# Side-chain requirements for a minibinder against Burkholderia mallei IF-1

This site on translation initiation factor IF-1 1 from Burkholderia mallei posed a problem of mixed chemistry. Aliphatic side chains on its strands and loops lay among acidic residues and exposed backbone groups, so a helical binder had to cover greasy surface while leaving the polar groups with partners.

Target sequence: MAKEELIELDGIVDEVLPDSRYRVTLDNGVVVGAYASGQMRRHRIRILAGDRVTLELSVYDLTKGRINFRHKDERRSDAAPRASARRR

Starting 76-residue minibinder: GRKEALKDIAYMILEAVGYDDEARVERIIDEGRRRLKRVMSDREAEEMIRRWRRNAKEFLVRNREYRGAKAAKKNQ

Here is the predicted structure of the unmutated complex.
């Protein structure tokens, strides 16, 4: 079965959990459990609490997120507009 | 199209869950059912609706628990 219908949402990592899992609060306030993508693990990208990340969620199971990108230098940006949570 | 409908409805559900708006979640799902039936079989549409209701219920409970725990910690 091909993976096909994904949506992308941005959020902030609240907590790093064991086994490469994370608790993320999305920009809309939803709390999602997430895991790092295989590509991020292969490139040894560290994800820490406070990091801004992009998650992929399947329309077929919204409860599981996969982190596919970590935004550098965005974890404490007071200038980051809240409106940047707009979707495309 | 089918893909656009699935993504649009999923985004709207998550947004309503984020606002803790259970009634809005149900309205989105009811409207989404009709939209999905235009682009997929009734069986497939009903399966998607069941999945989304389950996901939304889980999110509403989890979000309330997380917010409650966070507020209690702040008050200590």
């Amino acid at each position: 079965m091909a993976k096909e219908e994904l949506i992308e949402l941005d959020g902030i990592v609240d907590e790093v959990l064991p086994d490469s899992r994370y608790r993320v609060t999305l920009d809309n306030g939803v709390v999602v459990g997430a895991y790092a993508s295989g590509q991020m693990r292969r490139h040894r990208i560290r994800i820490l609490a406070g990091d801004r990340v992009t998650l992929e969620l399947s329309v077929y199971d919204l409860t599981k997120g996969r982190i596919n990108f970590r935004h550098k230098d965005e974890r404490r940006s007071d200038a980051a507009p809240r409106a940047s949570a707009r979707r495309r | 199209g089918r893909k656009e409908a699935l993504k649009d409805i999923a985004y709207m559900i998550l947004e309503a869950v984020g606002y803790d708006d259970e009634a809005r979640v149900e309205r989105i799902i009811d409207e989404g059912r009709r939209r999905l039936k235009r682009v997929m079989s009734d069986r497939e549409a009903e399966e998607m609706i069941r999945r989304w209701r389950r996901n939304a219920k889980e999110f509403l409970v989890r979000n309330r628990e997380y917010r409650g725990a966070k507020a209690a910690k702040k008050n200590q």

All structures and binding effects were computed, and none was measured. Each mutant was built on the incumbent, the best design up to that point, and compared with it.

## 1. A10->M and G18->T

A10->M with G18->T appeared to leave predicted affinity far lower. On binder helix 1, A10 had rested against target V59, and G18 had grazed target N28 and V30. The mutant could not be placed reliably on the target, so its contacts were unknown. Both edits added bulk where the helix ran close to the target, which suggested crowding at one position or both. The starting design remained the incumbent.

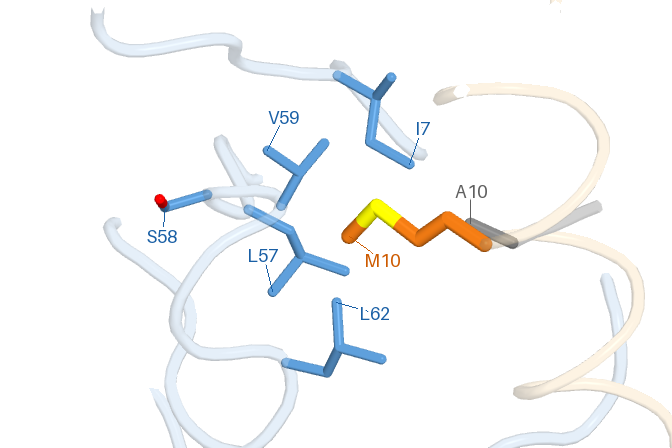
Binder A10->M, with the old side chain in gray, the new one in orange, and target I7, L57, S58, V59 and L62 in blue. Only one of the repeated predictions is pictured each time, with dashes for its possible hydrogen bonds; the text goes by what most predictions agree on, which may be fewer bonds.

## 2. K7->I and N55->Q

With K7->I and N55->Q applied, modelled binding was maintained. Binder position 7 shifted its contact from target I7 to E5. On helix 3, the longer Q55 kept the hydrogen bond to the backbone of target L62 and also reached that of target Y60. Binder R51 and N63, however, lost their bonds to the target backbone, so gains and losses may have cancelled. Neither edit was kept.

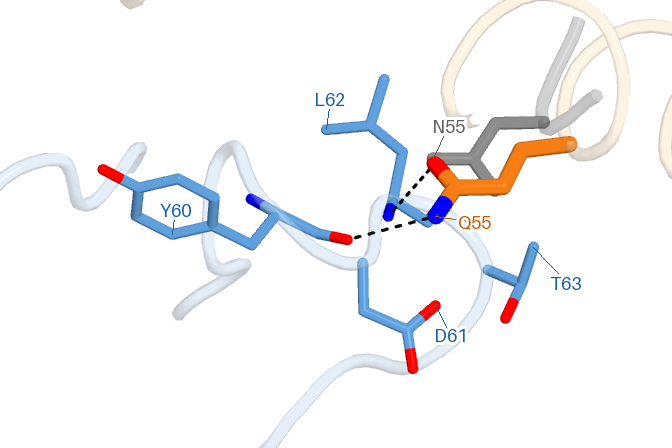
Binder N55->Q beside target Y60, D61, L62 and T63.

## 3. Y11->F and Y66->K

The binder was changed by Y11->F and Y66->K, with no net effect on predicted binding. Lacking the hydroxyl, binder F11 made no hydrogen bond to the backbone of target E8, and it left target I7 while staying on L9. Binder Y66 had bonded to target D14 and lain against R23 and V31, whereas K66 found no lasting partner. Both tyrosines thus seemed less important than their contacts implied. The incumbent stood.

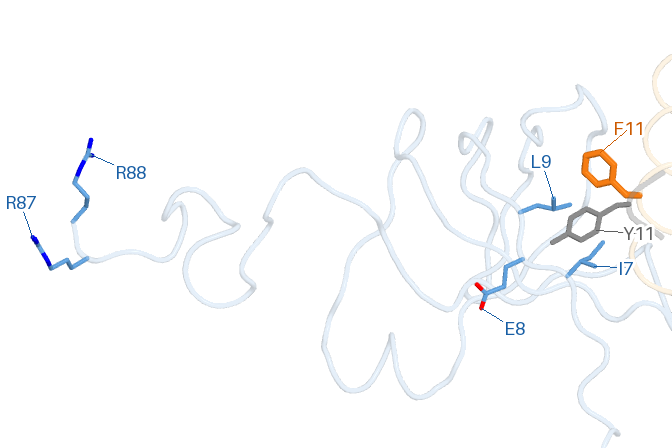
Binder Y11->F with target I7, E8, L9, R87 and R88.

## 4. K3->R and N55->D

As a result of K3->R and N55->D, predicted affinity was neither gained nor lost. Binder R3 stayed against target E5 and added a salt bridge to E4. Binder D55 preserved the bond to the backbone of target L62, but brought a negative charge close to target D61. A favorable charge pair may have offset an unfavorable one, and the edits were set aside.

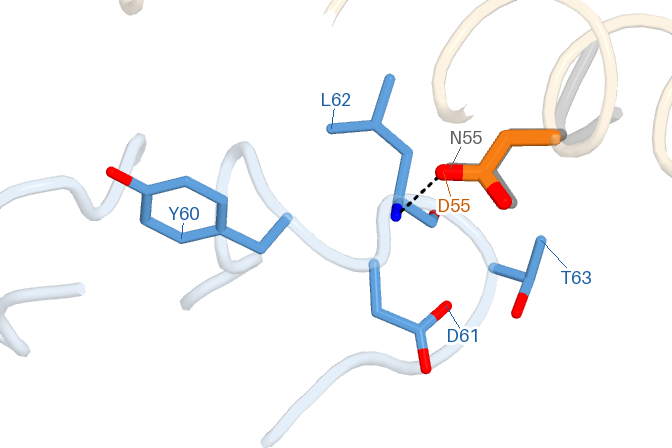
Binder N55->D next to target Y60, D61, L62 and T63.

## 5. L6->M and E15->W

Computed against the incumbent, L6->M with E15->W was flat for binding. Binder M6 touched target E5 as well as V59, and W15 lay across target D27 and N28, where the glutamate had only brushed N28. Meanwhile binder Y11 lost its hold on target I7 and E8. The larger side chains reached polar residues, which probably offered little hydrophobic reward. Neither edit went forward.

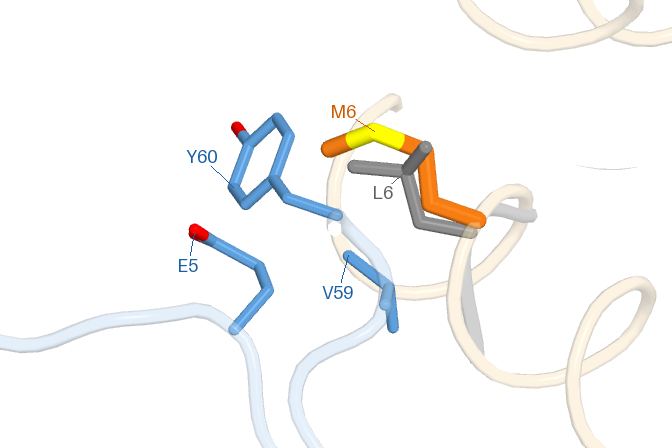
Binder L6->M near target E5, V59 and Y60.

## 6. N55->R and Y66->D

N55->R with Y66->D seemed to leave predicted affinity lower. Binder R55 still touched target T63 but lost the bond to the L62 backbone that asparagine, glutamine and aspartate had all made. Binder D66 had no stable contact, and Y11 and V17 also lost contacts.

Since K66 had shed the tyrosine's contacts without evident cost, the missing bond at position 55 was a plausible cause. An aspartate at 66 might also have been repelled by target D14, so the blame could not be assigned. The incumbent was retained.

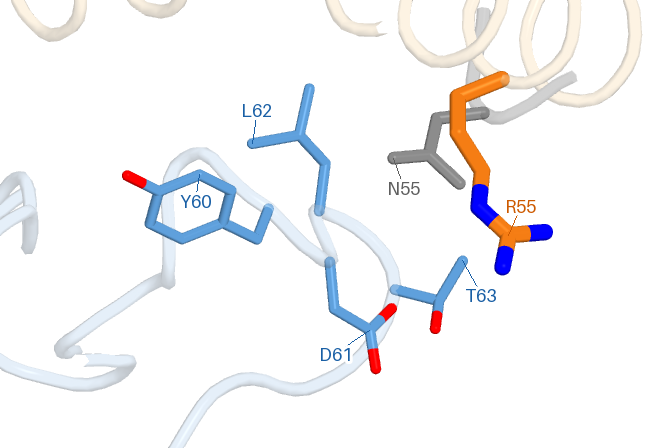
Binder N55->R alongside target Y60, D61, L62 and T63.

## 7. K7->I and F59->L

With K7->I and F59->L applied, binding was predicted to be enhanced. On helix 3, binder L59 kept the phenylalanine's contacts with target V30, L62 and T63 and gave up V32. Binder I7 only skimmed the target. Elsewhere, binder L6 reached target E5, binder A10 met target I7, and binder R62 bonded to the backbone of target T63.

The smaller leucine may have let the helices settle more closely onto this aliphatic patch. K7->I had brought no gain in mutant 2, although neither edit was tested alone. This mutant became the incumbent, carrying both edits.

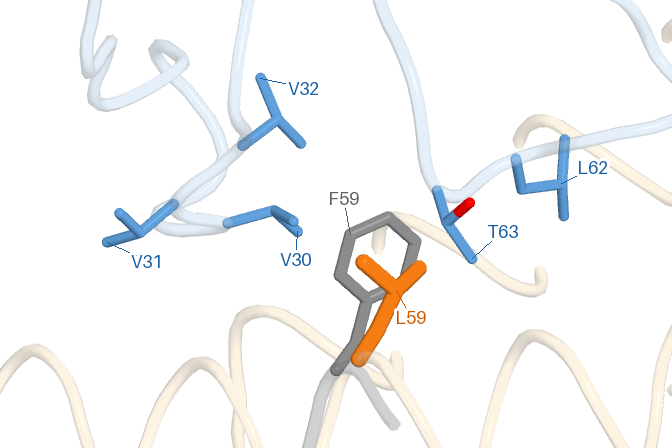
Binder F59->L among target V30, V31, V32, L62 and T63.

## 8. R24->E and V61->A

R24->E and V61->A were introduced, and no net effect on computed binding followed. Binder position 24 on helix 2 and position 61 on helix 3 had no persistent target contact before or after. That probably explained why even a charge reversal passed unnoticed. The edits were not kept.

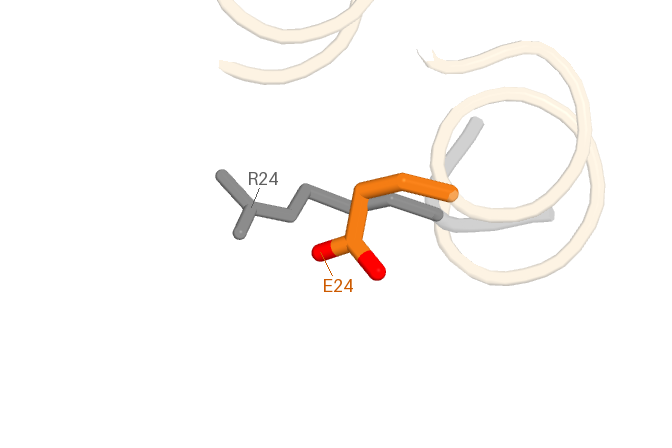
Binder R24->E, with no target residue near enough to be drawn.

## 9. I7->L and E15->Y

Following I7->L and E15->Y, modelled affinity neither rose nor fell. Binder L7 settled against target E5 and L6, and binder Y15 against target N28, but binder K3 and A10 lost contact with target E5 and I7, respectively. As in mutant 5, an aromatic ring at position 15 added contact without evident benefit. The incumbent stayed.

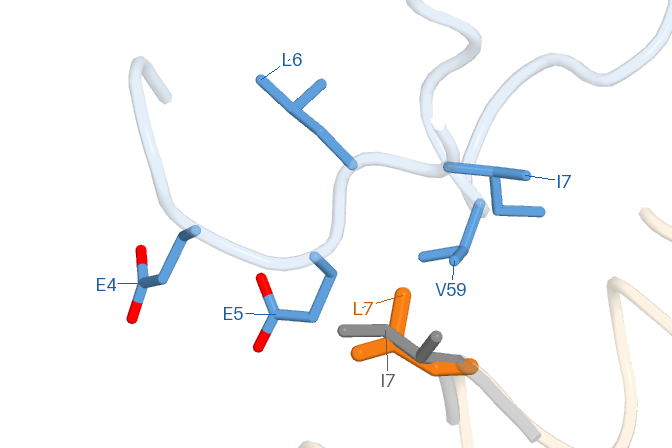
Binder I7->L with target E4, E5, L6, I7 and V59.

## 10. L14->V and G18->D

Set against the incumbent, L14->V with G18->D computed as negative for binding. Binder L14 had reached target L62, whereas the shorter V14 met target V30 instead. Binder D18, like the glycine, only grazed target N28, G29 and V30.

Valine's branching suits a helix poorly, and aspartate placed an unpaired charge beside the target, so either could have hurt. Both mutants that replaced G18 had fared worse, though each carried another edit. This one was dropped.

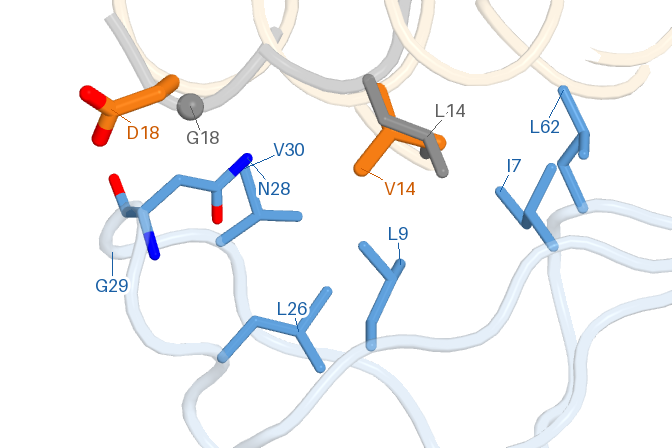
Binder L14->V and G18->D with target I7, L9, L26, N28, G29, V30 and L62.

## 11. R2->K and W52->F

R2->K with W52->F appeared to leave predicted affinity where it was. Binder position 2 lost a glancing contact with target Y60. On helix 3, F52 lacked the indole NH needed to bond to the backbone of target V59, but its ring lay against target V59 and L62. Aromatic cover of this loop seemed to suffice. The incumbent was unchanged.

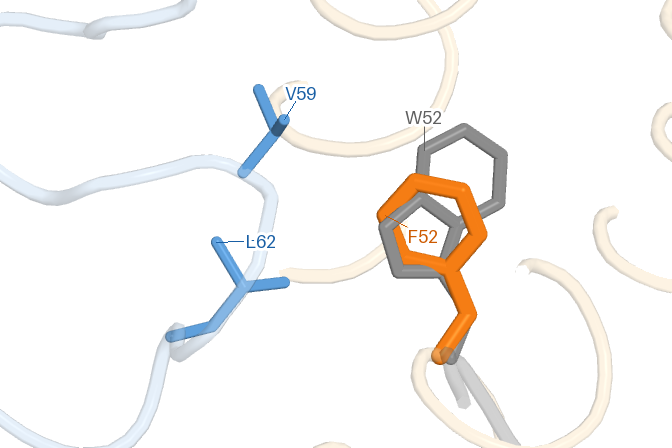
Binder W52->F beside target V59 and L62.

## 12. M48->N and E58->I

With M48->N and E58->I in place, binding was expected to hold steady. Binder M48 had leaned on the ring of target Y60, which the shorter, polar N48 hardly reached. Binder I58 touched target T63 as the glutamate had. These helix 3 positions appeared to tolerate quite different chemistry, and neither edit was adopted.

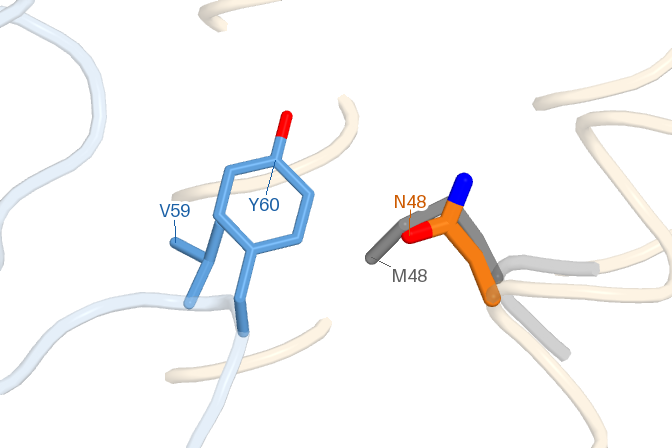
Binder M48->N near target V59 and Y60.

## 13. L6->H and R62->Y

The binder received L6->H and R62->Y, and predicted binding showed no net change. Binder H6 kept the leucine's contacts and added a hydrogen bond to target E5. Binder Y62 traded the arginine's bond to the target T63 backbone for one to target R23, and covered target V31 and V32. Binder A10 and L14 lost hydrophobic contacts, perhaps cancelling those gains. The incumbent held.

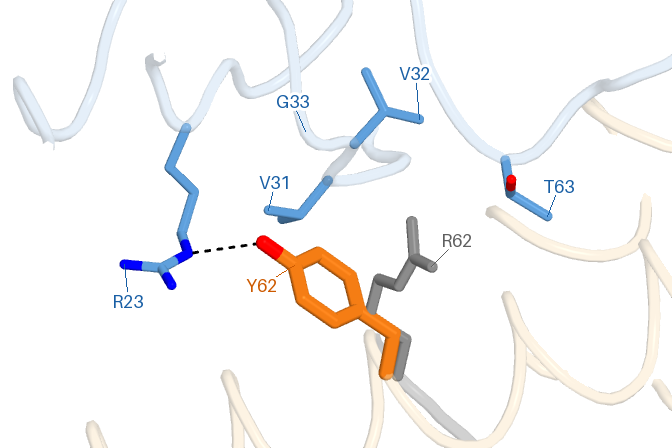
Binder R62->Y with target R23, V31, V32, G33 and T63.

## 14. I7->K and R67->Y

As a result of I7->K and R67->Y, a little predicted affinity was gained. The restored binder K7 lay against target E5 and I7, where its aliphatic stem and positive tip plausibly suited a partly greasy, partly acidic surface. On helix 3, binder Y67 kept the arginine's bond to the backbone of target G29 and added packing against target V31. Either edit could have supplied the slight gain, and both passed into the new incumbent.

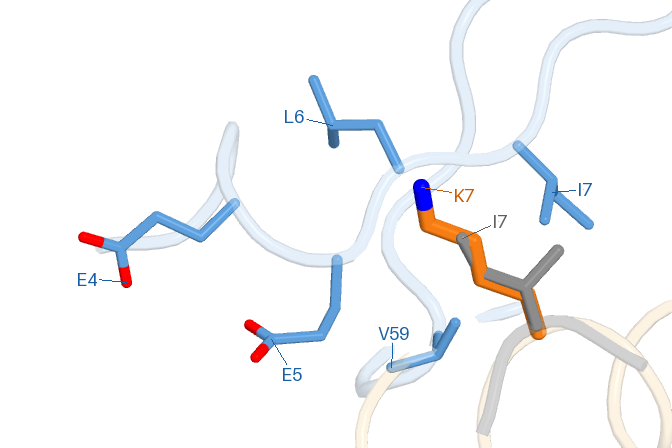
Binder I7->K facing target E4, E5, L6, I7 and V59.

## 15. E15->D and I29->L

Compared with the incumbent, E15->D with I29->L was flat for computed binding. Binder D15 brushed target N28 just as the glutamate had, and position 29 on helix 2 remained away from the interface. Contacts gained elsewhere, including binder R62 with target V31, made no evident difference. This mutant was not carried forward.

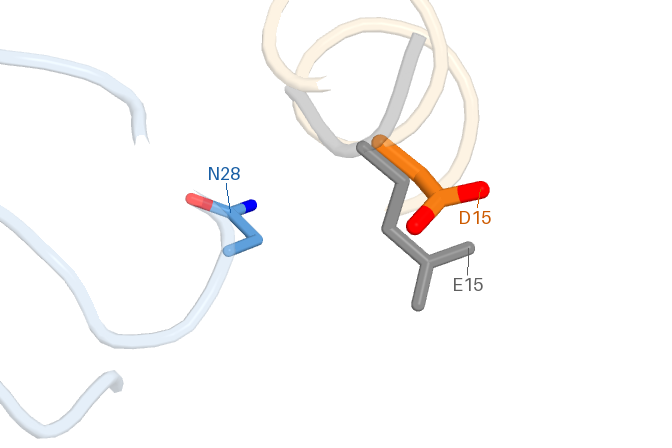
Binder E15->D beside target N28.

## 16. K3->R and I29->L

K3->R with I29->L seemed to leave predicted affinity slightly higher. Binder position 3 moved from target E5 to E4, keeping a positive charge by the acidic loop, while L29 made no lasting target contact. Each edit had already appeared in a neutral mutant, K3->R in mutant 4 and I29->L in mutant 15, and the contacts did not explain the small gain. The mutant became the incumbent with both edits.

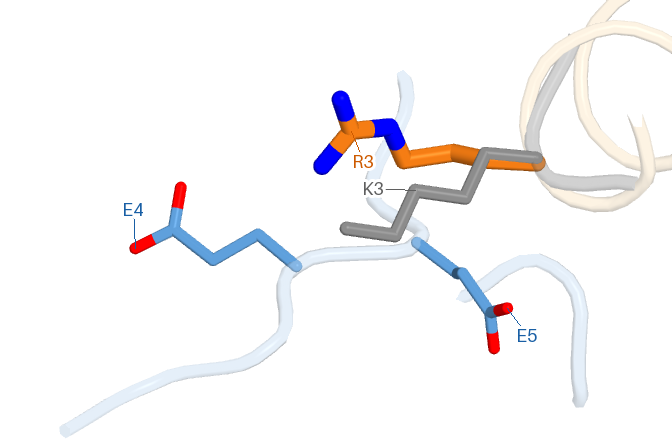
Binder K3->R near target E4 and E5.

## 17. R38->K and W52->F

With R38->K and W52->F applied, modelled binding was preserved. Binder position 38 on helix 2 stayed clear of the target, and F52 again exchanged the backbone bond to target V59 for packing against that residue. Binder L14 and L59 left target V30, while L14 picked up target L9 and N28. The result agreed with mutant 11 in suggesting that the indole bond was dispensable. Neither edit was kept.

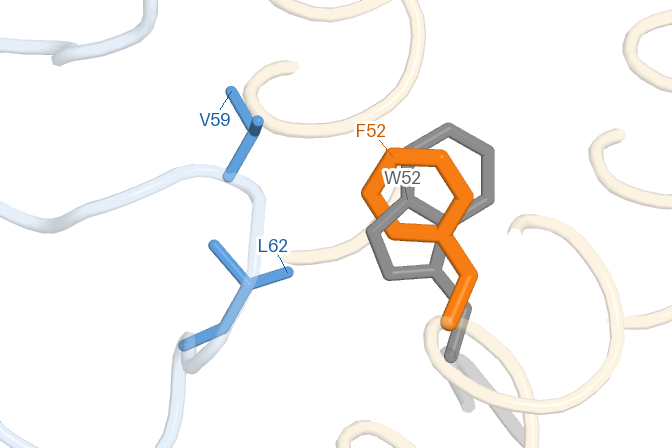
Binder W52->F with target V59 and L62.

## 18. V17->I and R33->A

The binder was altered by V17->I and R33->A, with no net consequence for predicted binding. Binder I17 sat against target V30 as the valine had, while binder L14 lost its contact there, so the extra carbon may simply have redistributed the packing. Position 33 on helix 2 lay outside the interface in both forms. The incumbent remained.

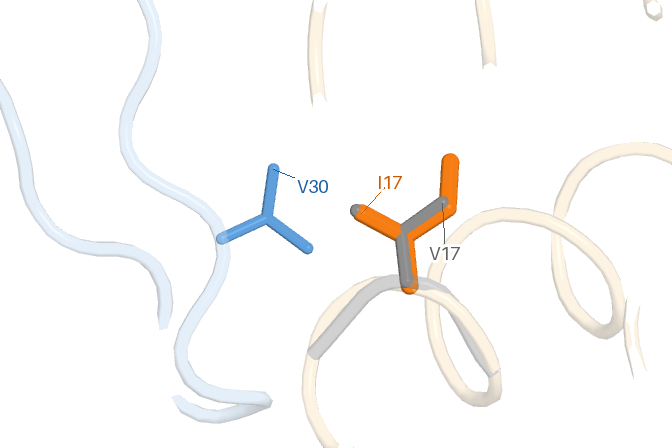
Binder V17->I next to target V30.

## The final design and what the target wanted

The best design overall was mutant 16, which differed from the start by K3->R, I29->L, F59->L and R67->Y. Its predicted binding ranked far above that of the starting design, and its interface was modelled with confidence.

Final sequence: GRREALKDIAYMILEAVGYDDEARVERILDEGRRRLKRVMSDREAEEMIRRWRRNAKELLVRNREYYGAKAAKKNQ

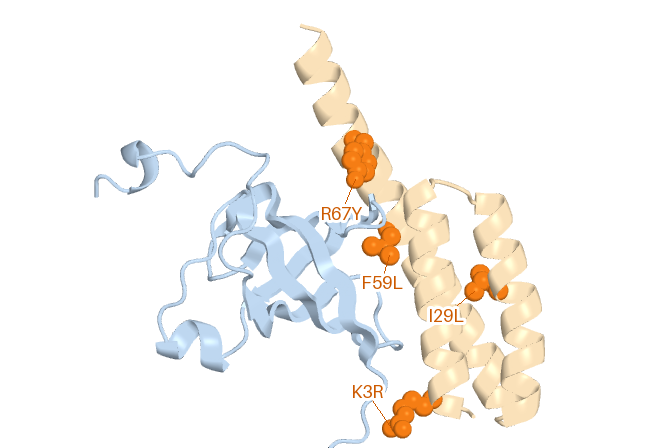
The whole final complex, with the target in pale blue, the binder in pale orange, and side chains that differ from the start as orange spheres.

The predictions favored a close hydrophobic fit of helices 1 and 3 over target V30, V59 and L62, carried by binder A10, I13, L14, V17, W52 and L59. The best designs had leucine at 59, while 52 accepted tryptophan or phenylalanine and 17 accepted valine or isoleucine. Because edits came in pairs, these and other preferences for single positions remained inferences.

Around that core, the favored design bonded to the target backbone through binder N55, R62, N63 and Y67. Asparagine, glutamine and aspartate all served at 55, and tyrosine at 67 combined its bond with cover for target V31. Basic residues at binder positions 2, 3 and 7 faced acidic target E4 and E5. Binder Y11 and Y66 added contacts but could be replaced together by phenylalanine and lysine, and edits at 6, 15, 48 and 58 brought no evident benefit.

The predictions disfavored added bulk at binder positions 10 and 18 together, valine at 14 with aspartate at 18, and arginine at 55 with aspartate at 66. They favored keeping A10 and G18 small, leucine at 14, and a side chain at 55 able to bond to the backbone of target L62.